# Reshaping a minibinder for a bacterial glyoxalase

The target is a bacterial glyoxalase, or possibly one domain of it.

Target sequence: MKVQDSYPVVVTNKLAECRDFYTRQLGFQVVFEASWFVYMASGGDHPFGIAFMTSNHPSQPPGPEAFNGKGMFLTLQVTDAAVEFEQLKKAGVSIAYSLKDEPWGQRRFGILDPAGMWVDVVQQIEPVPGFWDQYTSQ

Starting binder, 91 residues: DDEDFRFFLLALAFARRLHRILVERGAVLKAVKIEKDEDGRWVETFEAFKDGKPVARFIVTEDDVYLEPLGDPELVEVIEKVVEEFKKELR

Modelled complex:
Amino acid sequence: MKVQDSYPVVVTNKLAECRDFYTRQLGFQVVFEASWFVYMASGGDHPFGIAFMTSNHPSQPPGPEAFNGKGMFLTLQVTDAAVEFEQLKKAGVSIAYSLKDEPWGQRRFGILDPAGMWVDVVQQIEPVPGFWDQYTSQ
Amino acid sequence: DDEDFRFFLLALAFARRLHRILVERGAVLKAVKIEKDEDGRWVETFEAFKDGKPVARFIVTEDDVYLEPLGDPELVEVIEKVVEEFKKELR
């Protein structure tokens, strides 16, 4: 299979809320919009596209379930996670996981979007020295 | 409506294609609004920007695309080529 393009589609009853959240808080841009569907792209050098659509629209794949928040999350890699954390906190965005330096090499925090999707905001940092040694064969 | 859905599929594909081309050249595409005209047909308005400055505005209808150049003539030429290819798909 030679894929020419791809983007996830999240089925939700919170379409307008998701559009506003991603544009106002996360700096995404609406590239295409309809009354039942919105496609947005992230800013920066490598734009990521994500779409949201209302539940029960006849164009969605079989299985009309709205996204339930389980088994998937979105990772947004950023230059400075601490700056993003303080800006989102000040803006009143609910923090699901407080900013932390993880031993595997990420400074990160988590938020929930209006559809219930976990969004992990990540800055690459150095791992704790030796952390990965425990995962090599001896 | 089949006609409305066909338009959305074509317009979505056009918007995503143009956005990729613009991003490669340091520009962005924004959907401004979608509405129905007096005949009940869908119309979507787009704007393209580079360095915070407008490059073009264009209106995509079920039959045609109306392009207003606003700046950056080399980038407008790129946009015009994509628009002409898309117009062939509209009929």

The target's site centres on a strand running from Gln29 to Ala34, with nearby aromatics Trp36, Phe37 and Tyr39, and loops carrying Asp5, Tyr7, Pro47 and Ser59. The binder meets it with its first helix and its strands.

All structures and outcomes here come from computation, not experiment. Each variant is built on and compared with the reference, the best design so far. Below, residues belong to the binder unless marked as the target's.

## Arginine 20 to lysine

Problem: How does predicted binding shift, if at all, with arginine 20 to lysine?

Solution: It shifts upward, and this variant becomes the reference. On the first helix, either positive side chain forms a salt bridge with target Asp5. Phe5 gains contact with target His57, but the contacts do not clearly explain the improvement.

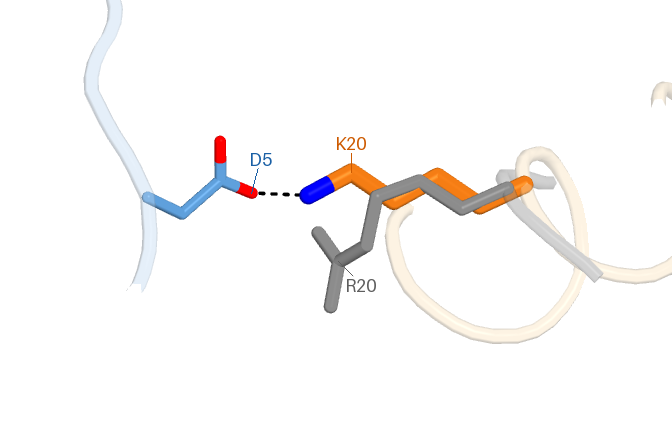
Arginine 20 (gray, old) to lysine (orange, new), beside target Asp5 (blue). In every panel, a dashed line is a polar contact in that particular model; the discussion ignores those that don't recur across predictions.

## Valine 32 to alanine, isoleucine 34 to phenylalanine

Problem: Is this variant predicted to bind more tightly than the reference?

Solution: Yes, and both replacements carry forward. On the second strand, Val32 has no lasting contact, whereas Ala32 touches target Phe32 and forms backbone hydrogen bonds with target Val31 and Glu33. Ile34 meets only target Ala34; Phe34 also reaches target Phe32 and Trp36 and pairs its backbone with target Glu33. Trp42 now meets target Trp36 too. Together, the replacements seem to let the strands pair.

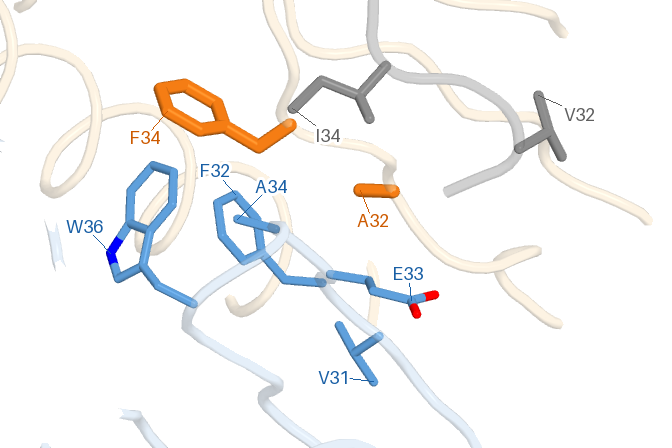
Valine 32 to alanine and isoleucine 34 to phenylalanine, old binder overlaid on the new pose, with target Val31 through Ala34 and Trp36.

## Phenylalanine 8 to leucine, alanine 11 to phenylalanine, tryptophan 42 to isoleucine

Problem: Could these replacements weaken the interaction?

Solution: Yes, predicted binding falls sharply. On the first helix, Leu8 keeps target Phe32 and Trp36 but loses target Phe37, while Phe11 presses against target Phe32, which Ala11 only grazes. On the third strand, Ile42 loses target Trp36. Reduced aromatic contact and crowding may both contribute.

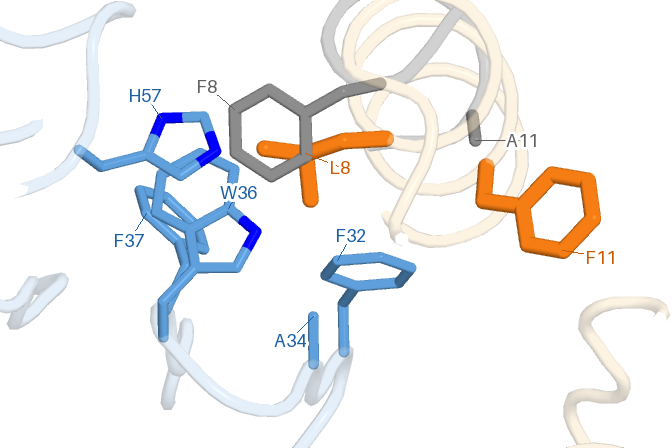
Phenylalanine 8 to leucine and alanine 11 to phenylalanine, near target Phe32, Trp36 and Phe37.

## Leucine 9 to tyrosine, valine 28 to glutamate, leucine 29 to isoleucine

Problem: Do these replacements make a weaker binder?

Solution: No, a stronger one is predicted, and it becomes the reference. Unlike Leu9, Tyr9 reaches from the helix to hydrogen-bond with the backbone of target Ser59. On the first strand, Leu29 only brushes the target, whereas Ile29 rests on target Val31 and makes a backbone hydrogen bond to target Gln29. Position 28 stays peripheral, so the other replacements are likelier contributors, though neither is isolated.

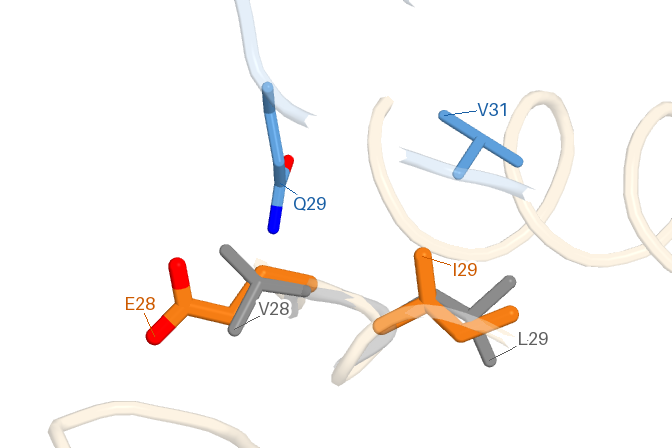
Valine 28 to glutamate and leucine 29 to isoleucine, with target Gln29 and Val31.

## Phenylalanine 5 to methionine, arginine 25 to asparagine, lysine 36 to proline

Problem: Your budget covers only variants predicted to improve binding. Does this one qualify?

Solution: It doesn't; predicted binding is about flat, so the reference stays. Near the helix's start, Met5 keeps target Ser59 but loses target Pro58, apparently a dispensable contact. Positions 25 and 36 have no stable target partner before or after.

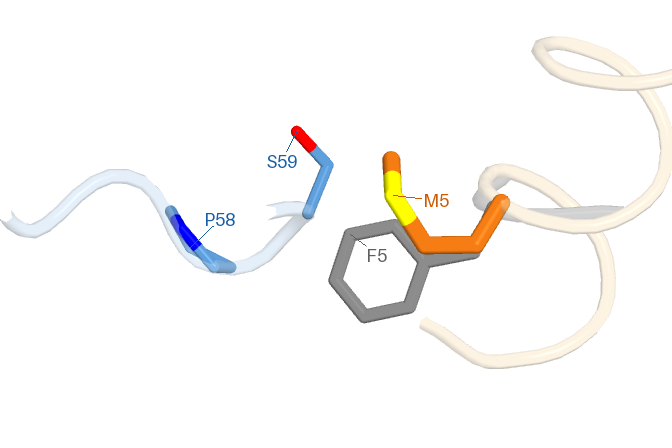
Phenylalanine 5 to methionine, beside target Pro58 and Ser59.

## Phenylalanine 5 to asparagine, isoleucine 29 to valine, phenylalanine 34 to aspartate

Problem: What is your verdict: a help, a hindrance, or neither?

Solution: A major hindrance to predicted binding. Asp34 retains target Ala34 but loses the aromatic contacts and backbone pairing of Phe34; a charge probably suits this hydrophobic patch poorly. Asn5 also loosens from the target's Ser59 loop and Val29 loses target Val31, so blame may be shared.

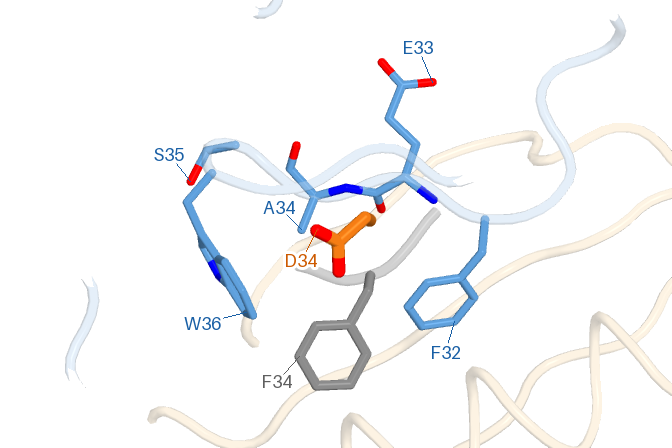
Phenylalanine 34 to aspartate, facing target Phe32 through Trp36.

## Aspartate 72 to glycine

Problem: Which way, if any, does aspartate 72 to glycine shift binding?

Solution: Predicted binding hardly shifts, and the reference stays. Neither residue at this loop position engages the target.

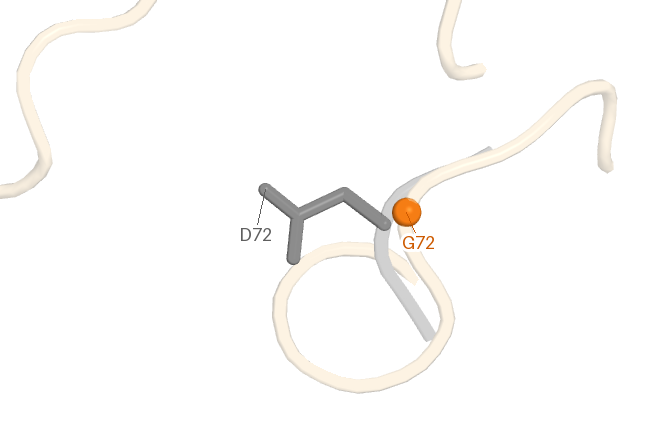
Aspartate 72 to glycine, with no target residue close enough to draw.

## Leucine 12 to asparagine, lysine 20 to tyrosine

Problem: Does this variant bind more tightly than the reference?

Solution: No; predicted binding is far weaker. In the reference helix, Leu12 nestles among target Phe32, Phe37 and Tyr39, and Lys20 pairs with target Asp5. The variant cannot be placed reliably on the target, so lost hydrophobic burial and charge pairing are only plausible causes.

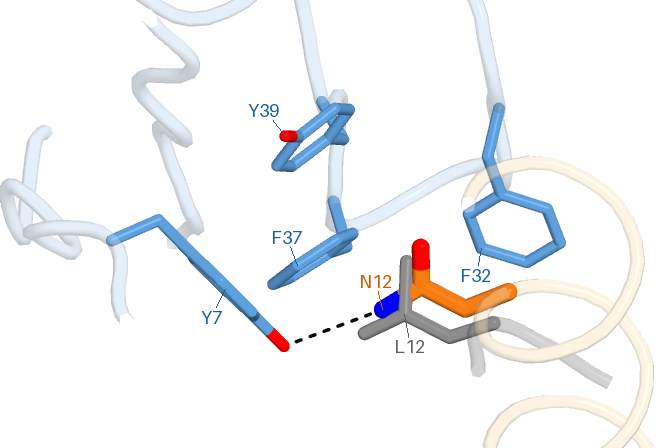
Leucine 12 to asparagine, with target Tyr7, Phe32, Phe37 and Tyr39.

## Leucine 10 to glutamine, leucine 75 to valine

Problem: Could this pair weaken the interaction?

Solution: Unlikely; predicted binding stays similar, and the reference is kept. These positions, on the first and second helices, make no sustained target contact in either design.

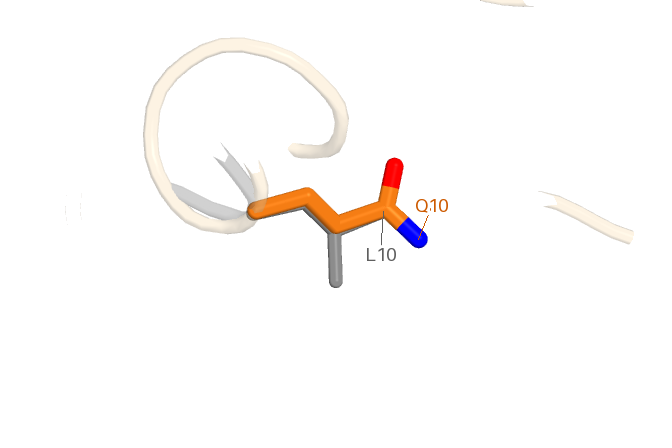
Leucine 10 to glutamine, with no target residue within drawing range.

## Arginine 16 to glutamine, histidine 19 to tyrosine, phenylalanine 34 to isoleucine

Problem: Is this variant a weaker binder?

Solution: Yes, it is predicted to be much weaker. On the helix, Gln16 still touches target Tyr39 but loses arginine's hydrogen bond to it, along with the salt bridge to target Asp5 and contact with target Tyr7. Tyr19 trades target Pro47 for target Gln29 and Ala41, and Ile34 loses target Trp36. The losses at 16 and 34 are plausible causes.

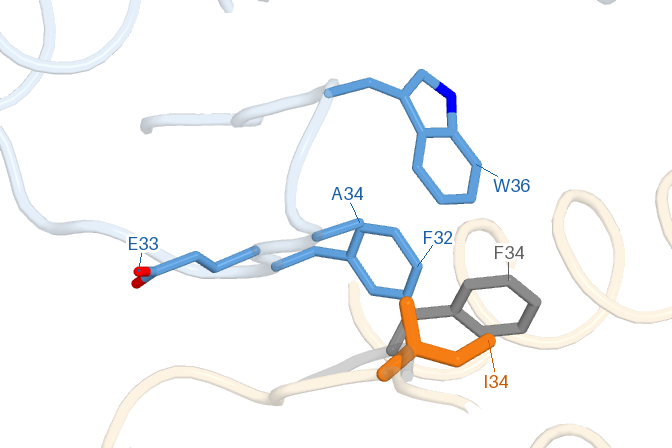
Phenylalanine 34 to isoleucine, near target Phe32, Glu33, Ala34 and Trp36.

## Leucine 12 to glutamate, alanine 32 to tyrosine

Problem: Does this variant qualify for a budget reserved for improvements?

Solution: It doesn't; predicted binding goes down. Glu12 loses target Tyr39 and puts a charge against target Phe32 and Phe37. Tyr32 merely skims target Glu33, without alanine's backbone bonds, suggesting that bulk holds the strands apart.

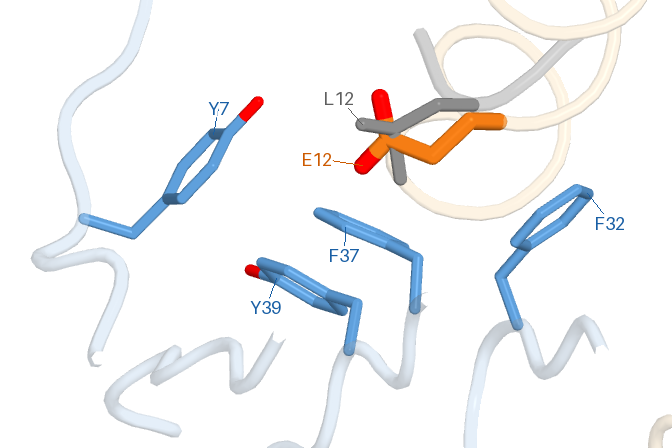
Leucine 12 to glutamate, with target Tyr7, Phe32, Phe37 and Tyr39.

## Phenylalanine 34 to asparagine

Problem: Is phenylalanine 34 to asparagine a help, a hindrance, or neither?

Solution: A large hindrance, by prediction. Asn34 hydrogen-bonds to the backbone of target Glu33 but gives up the ring's contacts with target Phe32, Ala34 and Trp36. Ala32 also loses its bond to target Val31. This variant isolates position 34 and suggests that the ring both covers the hydrophobic patch and steadies the strand pairing.

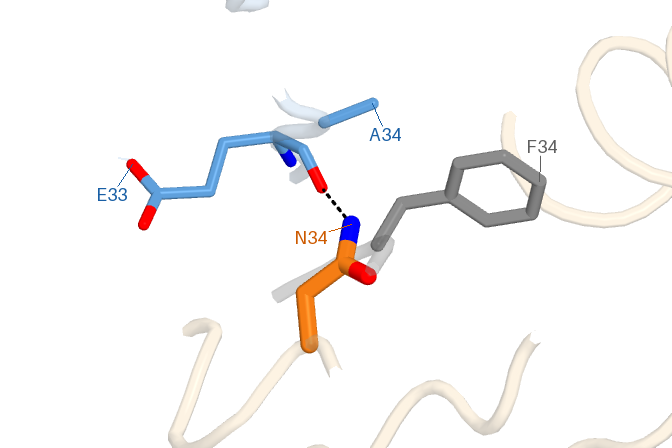
Phenylalanine 34 to asparagine, old binder overlaid on the new pose, with target Glu33 and Ala34.

## Phenylalanine 5 to methionine, histidine 19 to phenylalanine

Problem: How does binding shift, if at all, with this pair?

Solution: No real shift is predicted, so the reference stays. Phe19 keeps histidine's contacts with target Val31 and Pro47 and adds target Ala41. Met5 loses target Pro58 and scarcely reaches target Ser59, and Tyr9 loses its hydrogen bond. These changes may be minor or may cancel.

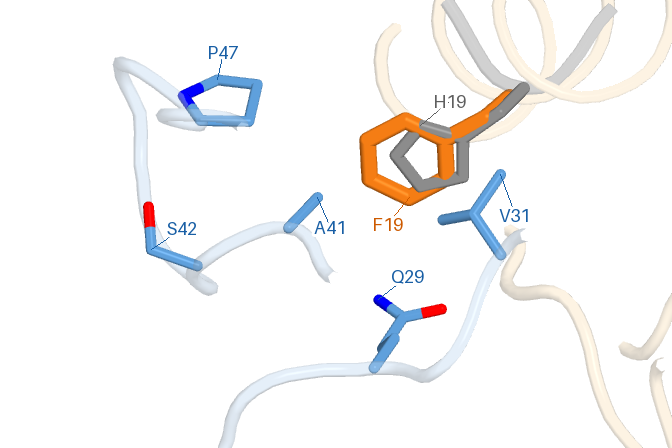
Histidine 19 to phenylalanine, near target Val31, Ala41 and Pro47.

## Isoleucine 29 to leucine, alanine 32 to leucine, glutamate 44 to leucine

Problem: Is binding tighter than with the reference?

Solution: No; computed binding is far weaker. Leu29 loses the hydrogen bond to target Gln29, Leu32 loses the backbone pairing, and Lys33 loses its salt bridge to target Glu33. Position 44, on the third strand, touches target Phe32 either way. Disrupted strand pairing is a likely explanation.

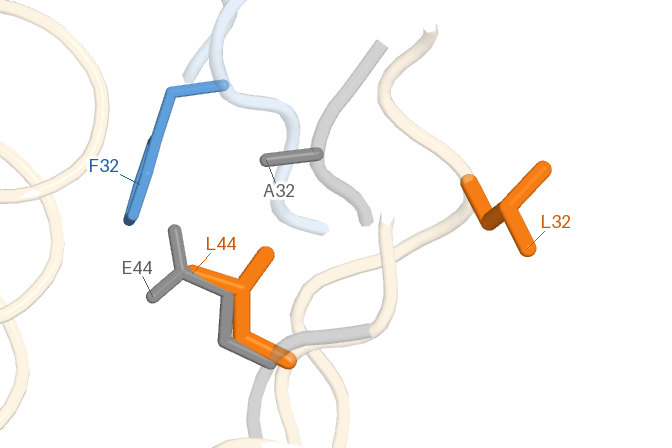
Alanine 32 to leucine and glutamate 44 to leucine, old binder overlaid on the new pose, with target Phe32.

## Phenylalanine 8 to proline, arginine 16 to histidine

Problem: Might these replacements weaken the interaction?

Solution: Yes, a steep drop is predicted. Of phenylalanine's aromatic partners, Pro8 keeps only target Trp36, and proline may distort the helix. Shorter, mostly neutral His16 touches target Tyr39 but lacks arginine's salt bridge and hydrogen bond.

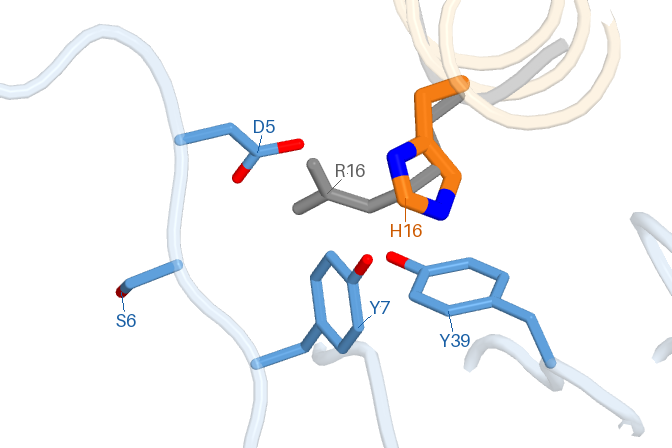
Arginine 16 to histidine, near target Asp5, Tyr7 and Tyr39.

## Phenylalanine 8 to aspartate, alanine 15 to tyrosine, arginine 16 to leucine

Problem: Does this combination make a weaker binder?

Solution: Yes, far weaker by prediction, with no dependable model of the complex. Plausibly, Asp8 brings charge to the aromatic patch, Tyr15 crowds the spot where alanine meets target Phe32, and Leu16 cannot pair with target Asp5.

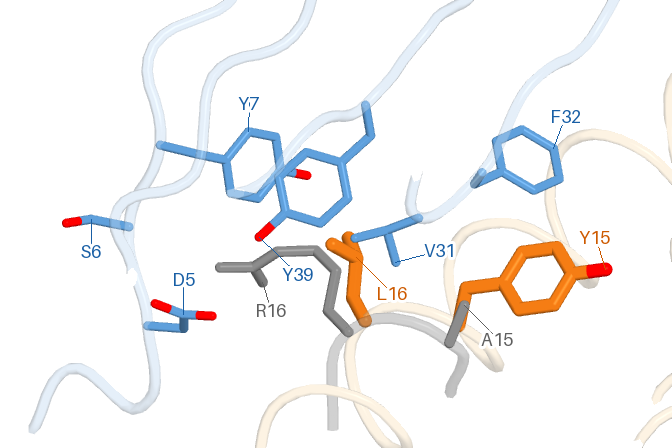
Alanine 15 to tyrosine and arginine 16 to leucine, with target Asp5, Tyr7, Val31, Phe32 and Tyr39.

## What this target wants

The best design, predicted to bind far better than the start, is the variant with leucine 9 to tyrosine, valine 28 to glutamate and leucine 29 to isoleucine, which inherits Lys20, Ala32 and Phe34.

Final sequence: DDEDFRFFYLALAFARRLHKILVERGAEIKAAKFEKDEDGRWVETFEAFKDGKPVARFIVTEDDVYLEPLGDPELVEVIEKVVEEFKKELR

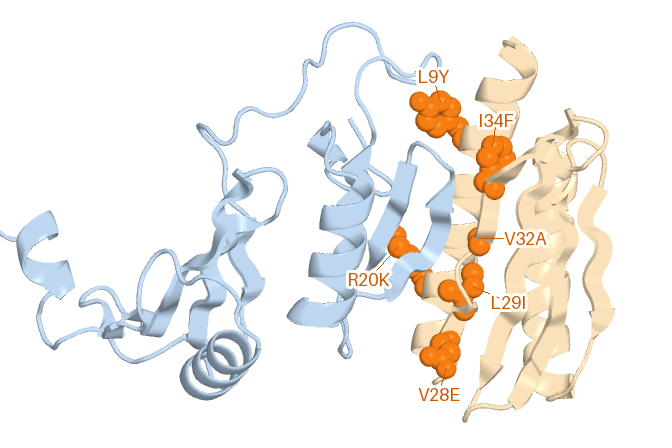
The final complex, with the target pale blue, the binder pale orange and side chains that differ from the start as orange spheres.

The predictions favor a binder strand paired with target Val31 to Glu33, carrying a small residue at 32 and an aromatic at 34. Phe34 has direct support; most other preferences are inferred from combined replacements. On the helix, they favor hydrophobic Phe8 and Leu12 against the target's aromatics, Arg16 linking target Asp5 and Tyr39, and lysine over arginine at 20. Tyr9 and Ile29 add hydrogen bonds at the edges.

Positions 10, 25, 36, 72 and 75 appear tolerant of the replacements tried, as do 5 and 19 with methionine and phenylalanine respectively. The predictions disfavor polar or acidic residues at 8, 12 and 34, bulk at 32, proline at 8, and loss of arginine at 16.